The target was an archaeal sulfurtransferase of the TusA family.

Target sequence: MSSNEVSTKVTHHLDVLGFYCPVPLHEMKKGLEQLKSGDVMQVIADDPETLHDIPMYLGRTDHILHDLINSSGEFTFIIEVSK

Starting nanobody (VHH) sequence: QVQLVESGGGPVEAGGSLRLSCAASGRTFDDYNMAWFRQAPGKEREFLSVLWPSVDVASIADSVKGRFTMSRDPAKITVYLQMNGLKPEDTAVYYCAAARRGRGIRPGKAYSYDDWGQGTQVTVSS

Computed backbone of the complex, before any changes:
């Protein structure tokens, strides 16, 4: 046992492809509320509003945004829960 | 590490506009999440905006959304903060900050950012 869970190791997935504002943000908030500190949620979305809404929400929290990736219009957010 | 220099501050009348610049030396902006903060007298630093280089989009704090916008010159190592409809409560020292891309940050928390400029004063008269 050299380390506990690595913060970049995804433990939960949320797929909100095809949904528009405000559904992706609301589903992400719901998911994050159910998780514990150290859990890592991968959110996959394609609504361009998520590029603004998700980081802004996270900026009002203690959660950590590890990565934001664009793969041909599919956006991936790697979020570590920190409470 | 990246060296950051802010410019473009100064006195301005209420309702006016200013454009702040932050010049970075060293590596490209693609390596950094670049942010703007401000600090009014007697207050803690307040997050304003962060630009995500992977998607070339900025997130803006609710308190200034609709009045402030952040952008960058894709060919240069410069980010901008355009400030419109300025109010006396916008009087503050404005700081540019950077966090290396690829490590986790808490976007609105000053301690997530490793490199800071010296600040540029904005004074809005009524």
């Amino acid at each position: 046992m050299s380390s506990n869970e690595v913060s970049t190791k995804v433990t939960h997935h949320l797929d909100v492809l095809g949904f528009y504002c405000p559904v992706p943000l609301h589903e992400m908030k719901k998911g994050l509320e159910q998780l514990k500190s150290g859990d890592v949620m991968q959110v996959i979305a394609d609504d361009p509003e998520t590029l603004h809404d998700i980081p802004m929400y996270l900026g009002r929290t203690d959660h950590i945004l590890h990565d934001l990736i664009n793969s041909s219009g599919e956006f991936t957010f790697i979020i570590e829960v920190s409470k | 590490q990246v060296q950051l220099v802010e410019s473009g501050g100064g006195p301005v009348e209420a309702g006016g506009s200013l454009r702040l610049s932050c010049a970075a030396s060293g590596r490209t902006f693609d390596d950094y999440n670049m942010a703007w903060f401000r600090q009014a007298p007697g207050k803690e630093r307040e997050f304003l905006s962060v630009l995500w280089p992977s998607v070339d989009v900025a997130s803006i704090a609710d308190s200034v959304k609709g009045r402030f916008t952040m952008s960058r010159d894709p060919a240069k190592i410069t980010v901008y903060l355009q400030m419109n409809g300025l109010k006396p409560e916008d009087t503050a020292v404005y700081y540019c900050a950077a966090a290396r891309r690829g490590r986790g940050i808490r976007p609105g928390k000053a301690y997530s950012y490793d490199d800071w400029g010296q600040g540029t004063q904005v004074t809005v008269s009524s």

All structures and binding outcomes described here were computed, and none was measured.

## Trial 1: Ser59

Glutamine in place of the binder's Ser59 (numbered sequentially along the chain) loosened the predicted hold on the target compared with the starting design. This CDR2 serine had rested against Met56 on a target helix, and with glutamine the binder could not be placed reliably. The longer side chain may have fitted poorly so close to the helix. The starting design remained the parent sequence, the best so far and the base for the next mutation.

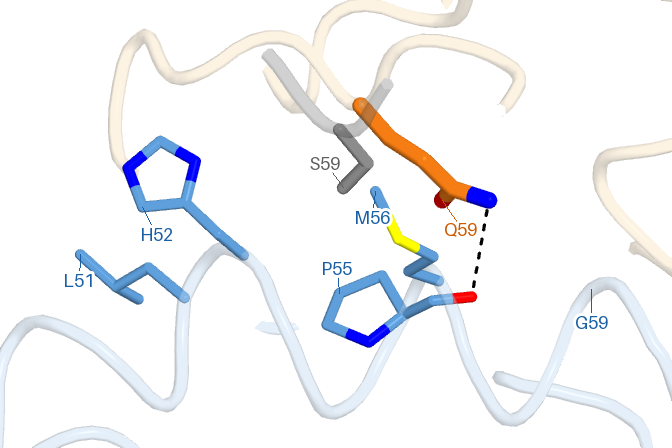
Glutamine (orange) in place of Ser59 (gray), with target residues including His52, Pro55 and Met56 in blue. Only one of the repeated predictions is pictured each time, with dashes for its possible hydrogen bonds; the text follows the consensus of the predictions, so the two can differ.

## Trial 2: Pro107

With alanine in place of Pro107, the nanobody ended up a weaker binder in the prediction. The CDR3 proline had lain against the target's Gly59, and the variant gave no dependable bound structure. Glycine leaves an open patch on a helix, which alanine was perhaps too small to cover. Proline was retained.

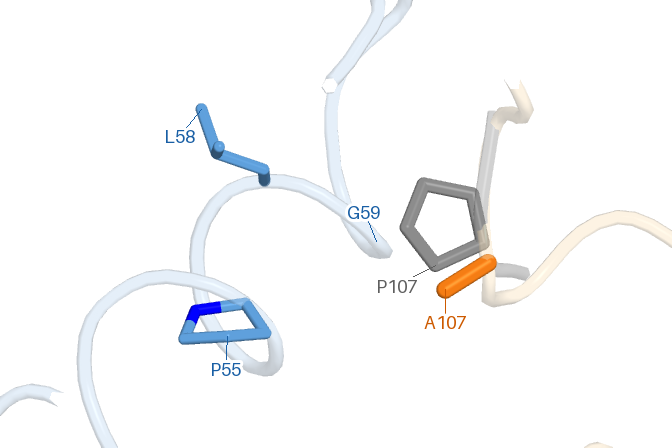
Alanine in place of Pro107, beside the target's Pro55, Leu58 and Gly59.

## Trial 3: Gly108

The predicted consequence of glutamine in place of Gly108, in CDR3, was essentially unchanged binding. Glycine had only grazed the target's Gly59, whereas glutamine settled against it and hydrogen-bonded to the backbone of target Met56. The backbone of binder Ala58 also gained a hydrogen bond to target His52, but binder Pro107 lost its contact with Gly59. Gains and losses may have cancelled, and the mutation was not kept.

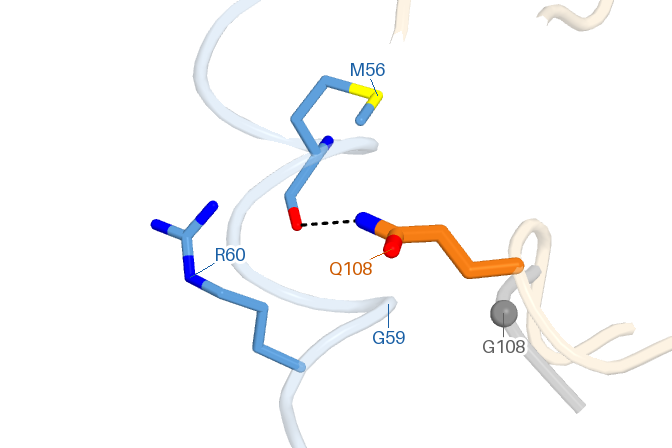
Glutamine in place of Gly108, with the target's Met56, Gly59 and Arg60.

## Trial 4: Val57

Threonine in place of Val57 left the modelled hold tighter than that of the parent sequence. The CDR2 valine had packed against target Leu51, which threonine, similar in shape but more polar, only brushed.

The gains appeared elsewhere. Binder Arg101 formed a salt bridge with target Asp67, binder Ser59 hydrogen-bonded to the backbone of target Leu51, and binder Pro107 reached target Pro55, although binder Val55 lost contact with target Leu68. The benefit therefore probably came from a resettling of the interface. This variant became the parent sequence.

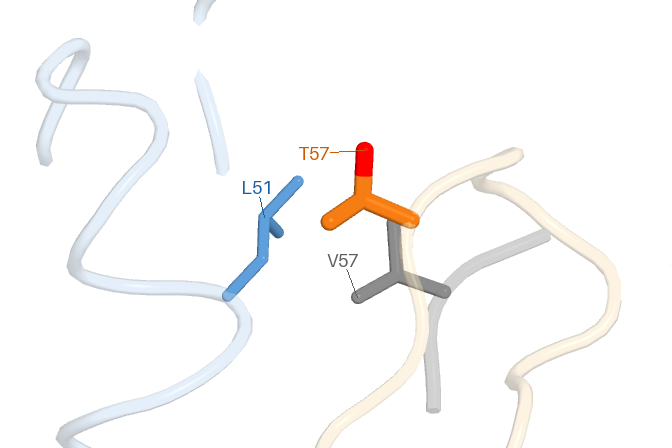
Threonine in place of Val57, next to the target's Leu51.

## Trial 5: Gly102 and Lys109

Alanine in place of Gly102, together with valine in place of Lys109, made for a far weaker predicted binder. In the parent sequence these CDR3 residues made only glancing contacts, Gly102 with target His66 and Lys109 with target Gly59, and the variant had no reliable placement. Such light contacts did not explain the loss. A change in loop shape was possible, but neither mutation could be singled out, and both were dropped.

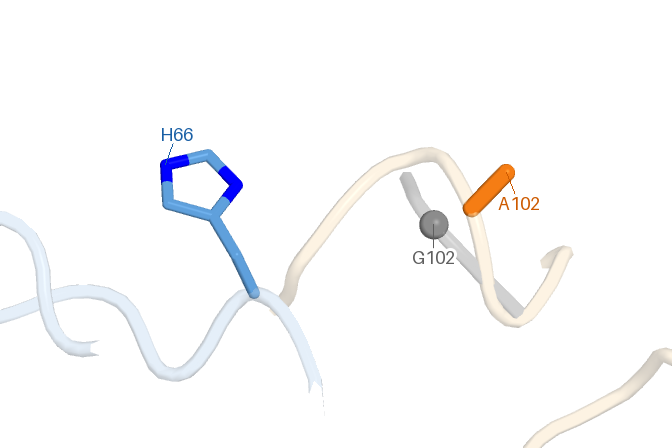
Alanine in place of Gly102, near the target's His66.

## Trial 6: Arg101

Asparagine in place of Arg101 resulted in weakened binding, as computed. The CDR3 arginine had made a salt bridge with target Asp67 and a hydrogen bond to the backbone of target Leu68. Asparagine, shorter and uncharged, found no lasting partner. Binder Val55 regained target Leu68, but contacts from binder Lys65 to target His52 and from binder Pro107 to target Pro55 disappeared. The position seemed to need arginine's reach and charge, and the parent sequence stood.

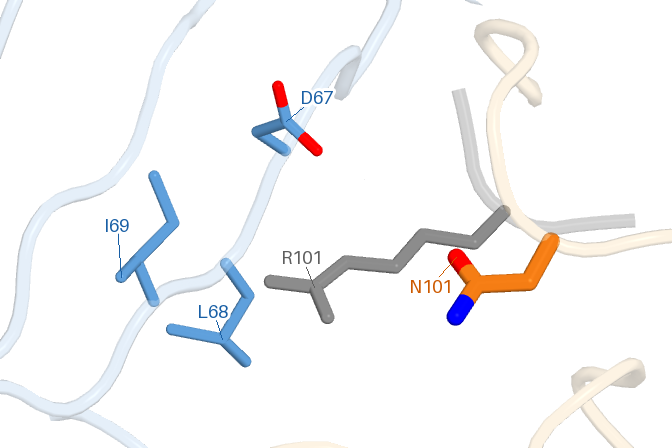
Asparagine in place of Arg101, with the target's Asp67, Leu68 and Ile69.

## Trial 7: Arg106

Glutamate in place of Arg106 left the predicted hold far looser. This CDR3 arginine had lain along the target's Asp62 and Ile64, hydrogen-bonding to the backbone of that aspartate and to target Ser82. No trustworthy complex emerged with glutamate, which plausibly forfeited those bonds while bringing a negative charge near the aspartate. The mutation was discarded.

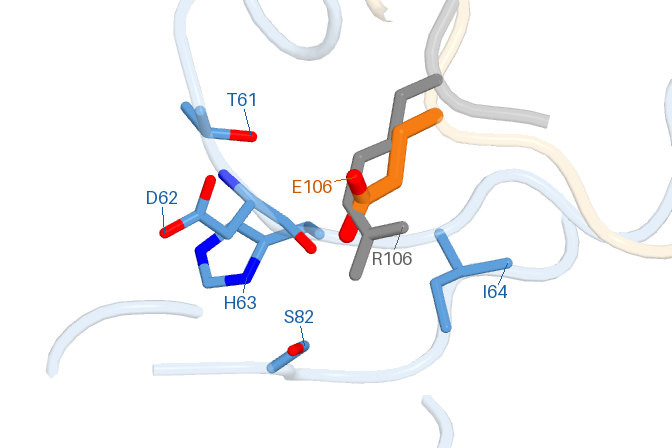
Glutamate in place of Arg106, with target residues including Asp62, Ile64 and Ser82.

## Trial 8: Ser54 and Gly104

With lysine in place of Ser54 and serine in place of Gly104, the nanobody came out a much weaker binder in the model. Ser54 in CDR2 had hydrogen-bonded to the backbone of target Leu68, while Gly104 in CDR3 had skimmed the target strand from Ile64 to His66. The variant's binding position was uncertain. Either larger side chain could have crowded the strand, but their effects were not separated, and neither was carried forward.

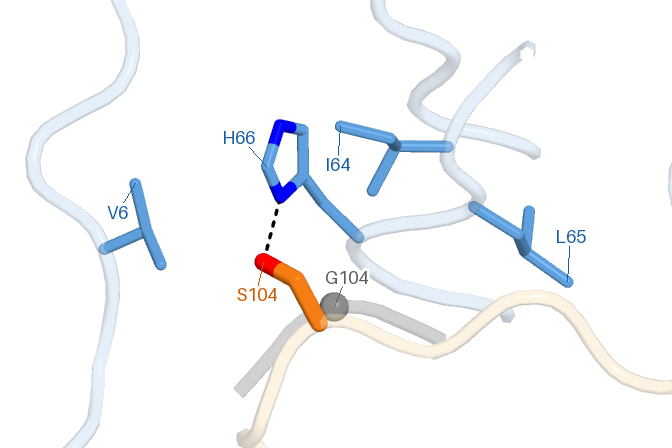
Serine in place of Gly104, alongside the target's Val6, Ile64, Leu65 and His66.

## Trial 9: Pro107 and Tyr111

The computed effect of leucine in place of Pro107 and aspartate in place of Tyr111, both in CDR3, was strengthened binding. Leucine kept proline's contact with target Pro55, and position 111 had no consistent target contact before or after.

Binder Gly102 gained a backbone-to-backbone hydrogen bond with target His66, and binder Val55 again met target Leu68. In exchange, the binder's Phe47, Ser59 and Lys65 lost contacts with the target's Met56, Leu51 and His52, respectively. Closer pairing of CDR3 with the target strand may have outweighed those losses, though neither mutation could be credited alone. Both entered the parent sequence.

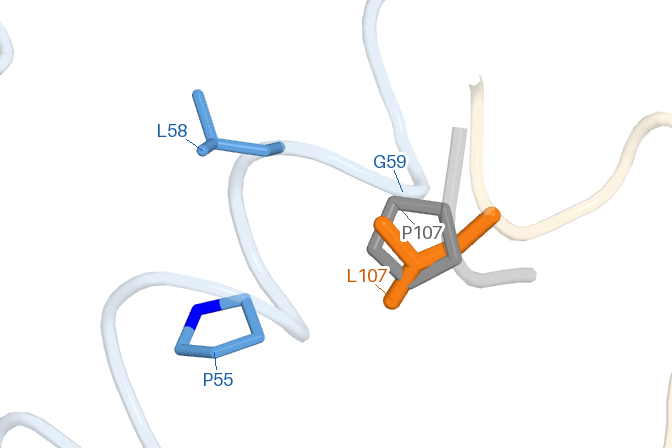
Leucine in place of Pro107, facing the target's Pro55, Leu58 and Gly59.

## Trial 10: Ser59

Glutamate in place of Ser59 greatly loosened the modelled grip relative to the parent sequence. Glutamate still leaned on target Met56, but binder Val55 lost its packing against the target's Asn70 and Phe75. Since neutral glutamine had also fared poorly here, length was a likely problem, perhaps displacing CDR2, and charge may have added to it. Serine stayed.

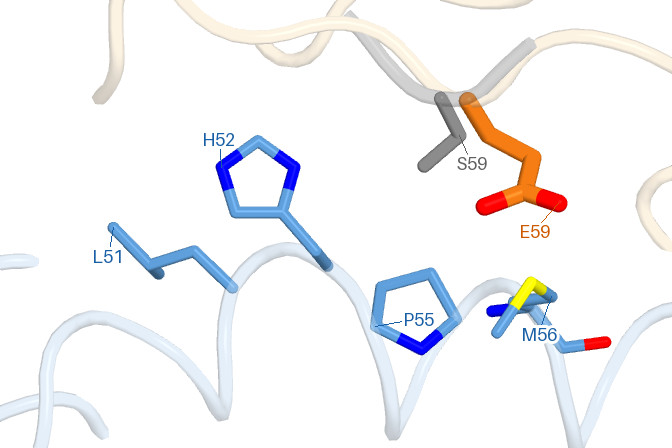
Glutamate in place of Ser59, with the target's Leu51, His52, Pro55 and Met56.

## Trial 11: Val55

Putting leucine in place of Val55 produced a weaker predicted binder. The CDR2 valine had nestled among the target's Leu51, Leu68, Asn70 and Phe75, and leucine kept all but Phe75. Binder Trp52 also lost target Pro55, and the backbone bond from binder Gly102 to target His66 broke. New contacts from the binder's Phe47, Ser59 and Ile60 to the target helix evidently did not compensate. The larger residue may have tilted the binder, and it was not adopted.

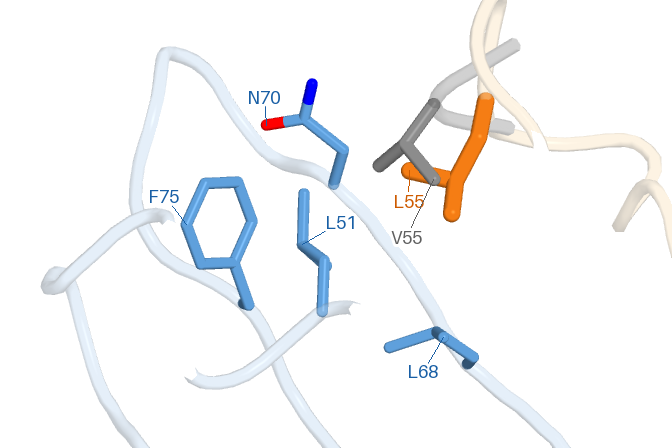
Leucine in place of Val55, among the target's Leu51, Leu68, Asn70 and Phe75.

## Trial 12: Gly108

Lysine in place of Gly108 led to sharply weakened binding in the prediction. Glycine had no persistent target contact in the parent sequence, and the variant could not be positioned with confidence, so contacts offered no explanation. Glutamine had been tolerated in an earlier parent sequence, which argued against size alone. Repulsion from the target's nearby Arg60 was one possibility. Glycine was kept.

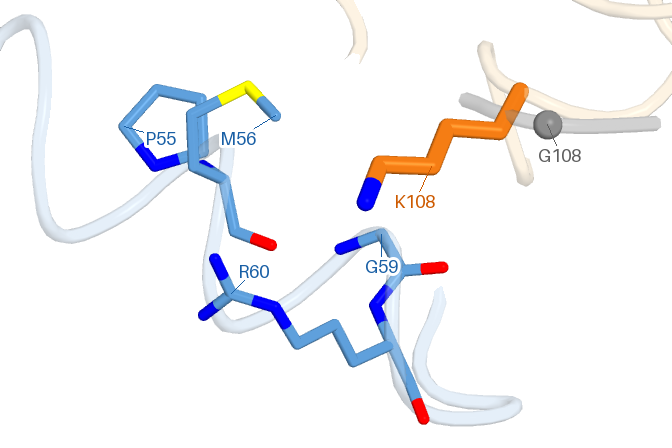
Lysine in place of Gly108, overlaid on the parent sequence's pose, with the target's Pro55, Met56, Gly59 and Arg60.

## Trial 13: Thr57 and Arg101

Valine in place of Thr57, combined with phenylalanine in place of Arg101, left the expected hold far looser. Threonine had only brushed target Leu51, but arginine had supplied the salt bridge to target Asp67 and a hydrogen bond to the backbone of target Leu68, which a phenyl ring cannot do. No convincing complex was found. Earlier single mutations had favored both threonine and arginine, so each change may have contributed. Neither was retained.

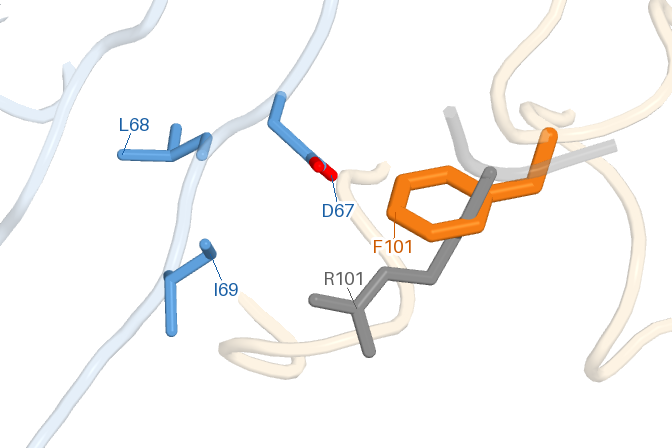
Phenylalanine in place of Arg101, beside the target's Asp67, Leu68 and Ile69.

## Trial 14: Leu107

With isoleucine in place of Leu107, the nanobody ended up a far stronger binder by prediction. Leucine had packed against Pro55 on the target helix. Isoleucine kept that contact and added Leu65 on the target strand, while binder Val55 lost target Leu68. Because these side chains are isomers, the gain pointed to shape: branching nearer the backbone probably filled the space between helix and strand more snugly. This variant became the parent sequence.

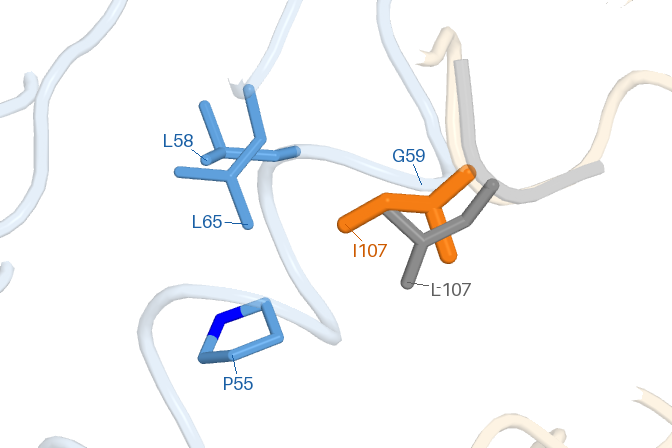
Isoleucine in place of Leu107, with the target's Pro55, Leu58, Gly59 and Leu65.

## Trial 15: Ala58 and Arg106

The modelled consequence of isoleucine in place of Ala58 and tyrosine in place of Arg106 was much weaker binding. Position 58 in CDR2 only grazed target His52 with either residue. Tyrosine preserved the packing against the target's Asp62 and Ile64 but lost arginine's hydrogen bonds to the Asp62 backbone and Ser82.

Binder Lys109 gained a salt bridge to target Asp62, and binder Val55 recovered target Leu68, without rescuing the design. The missing hydrogen bonds were a plausible cause, although added bulk at position 58 could not be excluded. Both mutations were set aside.

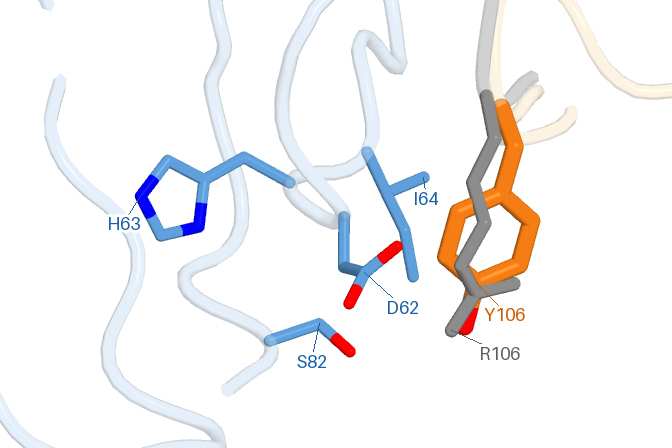
Tyrosine in place of Arg106, near the target's Asp62, His63, Ile64 and Ser82.

## Trial 16: Ile105

Tryptophan in place of Ile105 left the predicted hold much looser than that of the parent sequence. This CDR3 position kept its backbone-to-backbone hydrogen bond with target Leu65, and the ring added packing there. The binder's Ser59 and Lys109 also gained polar contacts with the target's Leu51 and Asp62, respectively.

However, binder Arg101 lost its salt bridge to target Asp67, and binder Gly102 lost its backbone bond to target His66. The bulky ring may have pried that stretch of CDR3 off the strand. Isoleucine was retained.

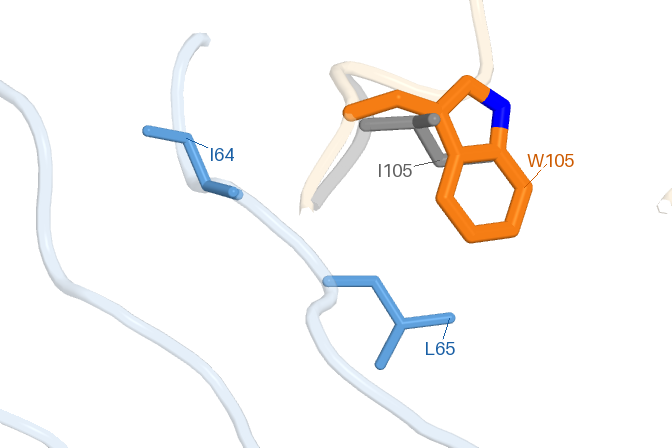
Tryptophan in place of Ile105, beside the target's Ile64 and Leu65.

## The resulting design

The best design came from trial 14: QVQLVESGGGPVEAGGSLRLSCAASGRTFDDYNMAWFRQAPGKEREFLSVLWPSVDTASIADSVKGRFTMSRDPAKITVYLQMNGLKPEDTAVYYCAAARRGRGIRIGKADSYDDWGQGTQVTVSS

It carried threonine in place of Val57, isoleucine in place of Pro107 and aspartate in place of Tyr111. It was predicted to bind far better than the starting design, and its interface was modelled with confidence.

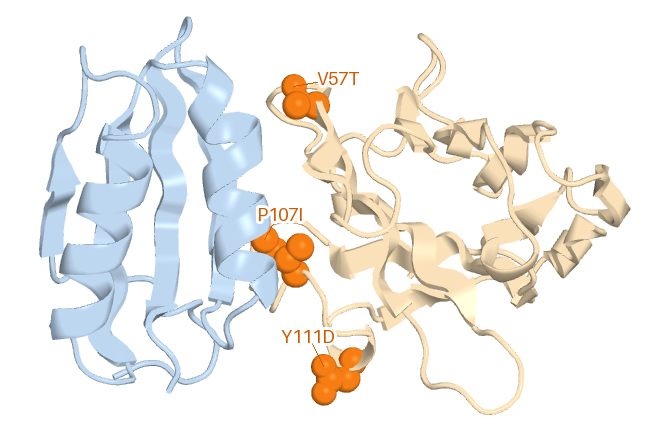
The whole final complex, with the target in pale blue, the binder in pale orange and the side chains that differ from the start as orange spheres.

## What the predictions favored

The predictions favored a CDR3 laid along the target strand, with the backbones of binder Gly102 and Ile105 bonded to target His66 and Leu65. Arginine was preferred on either side, at 101 for the salt bridge to target Asp67 and at 106 for hydrogen bonds to the target's Asp62 backbone and Ser82. Binder position 107 did best with hydrophobic, beta-branched isoleucine spanning target Pro55 and Leu65, the largest gain traced to a single mutation.

In CDR2, compact residues were favored: valine at 55 against the target's Leu51, Asn70 and Phe75, threonine at 57 and serine at 59. The final interface also included binder Trp52 against target Pro55, Leu65 and Leu68, binder Ser54 bonded to the Leu68 backbone, and the binder's framework Asp62 paired with target Arg60, though none of these was tested alone.

The changes to avoid in the binder were longer side chains at 55 and 59, tryptophan at 105, alanine at 107, lysine at 108 and replacement of Arg101 or Arg106. Added contacts did not improve predicted binding when they came at the expense of CDR3's hold on the target strand.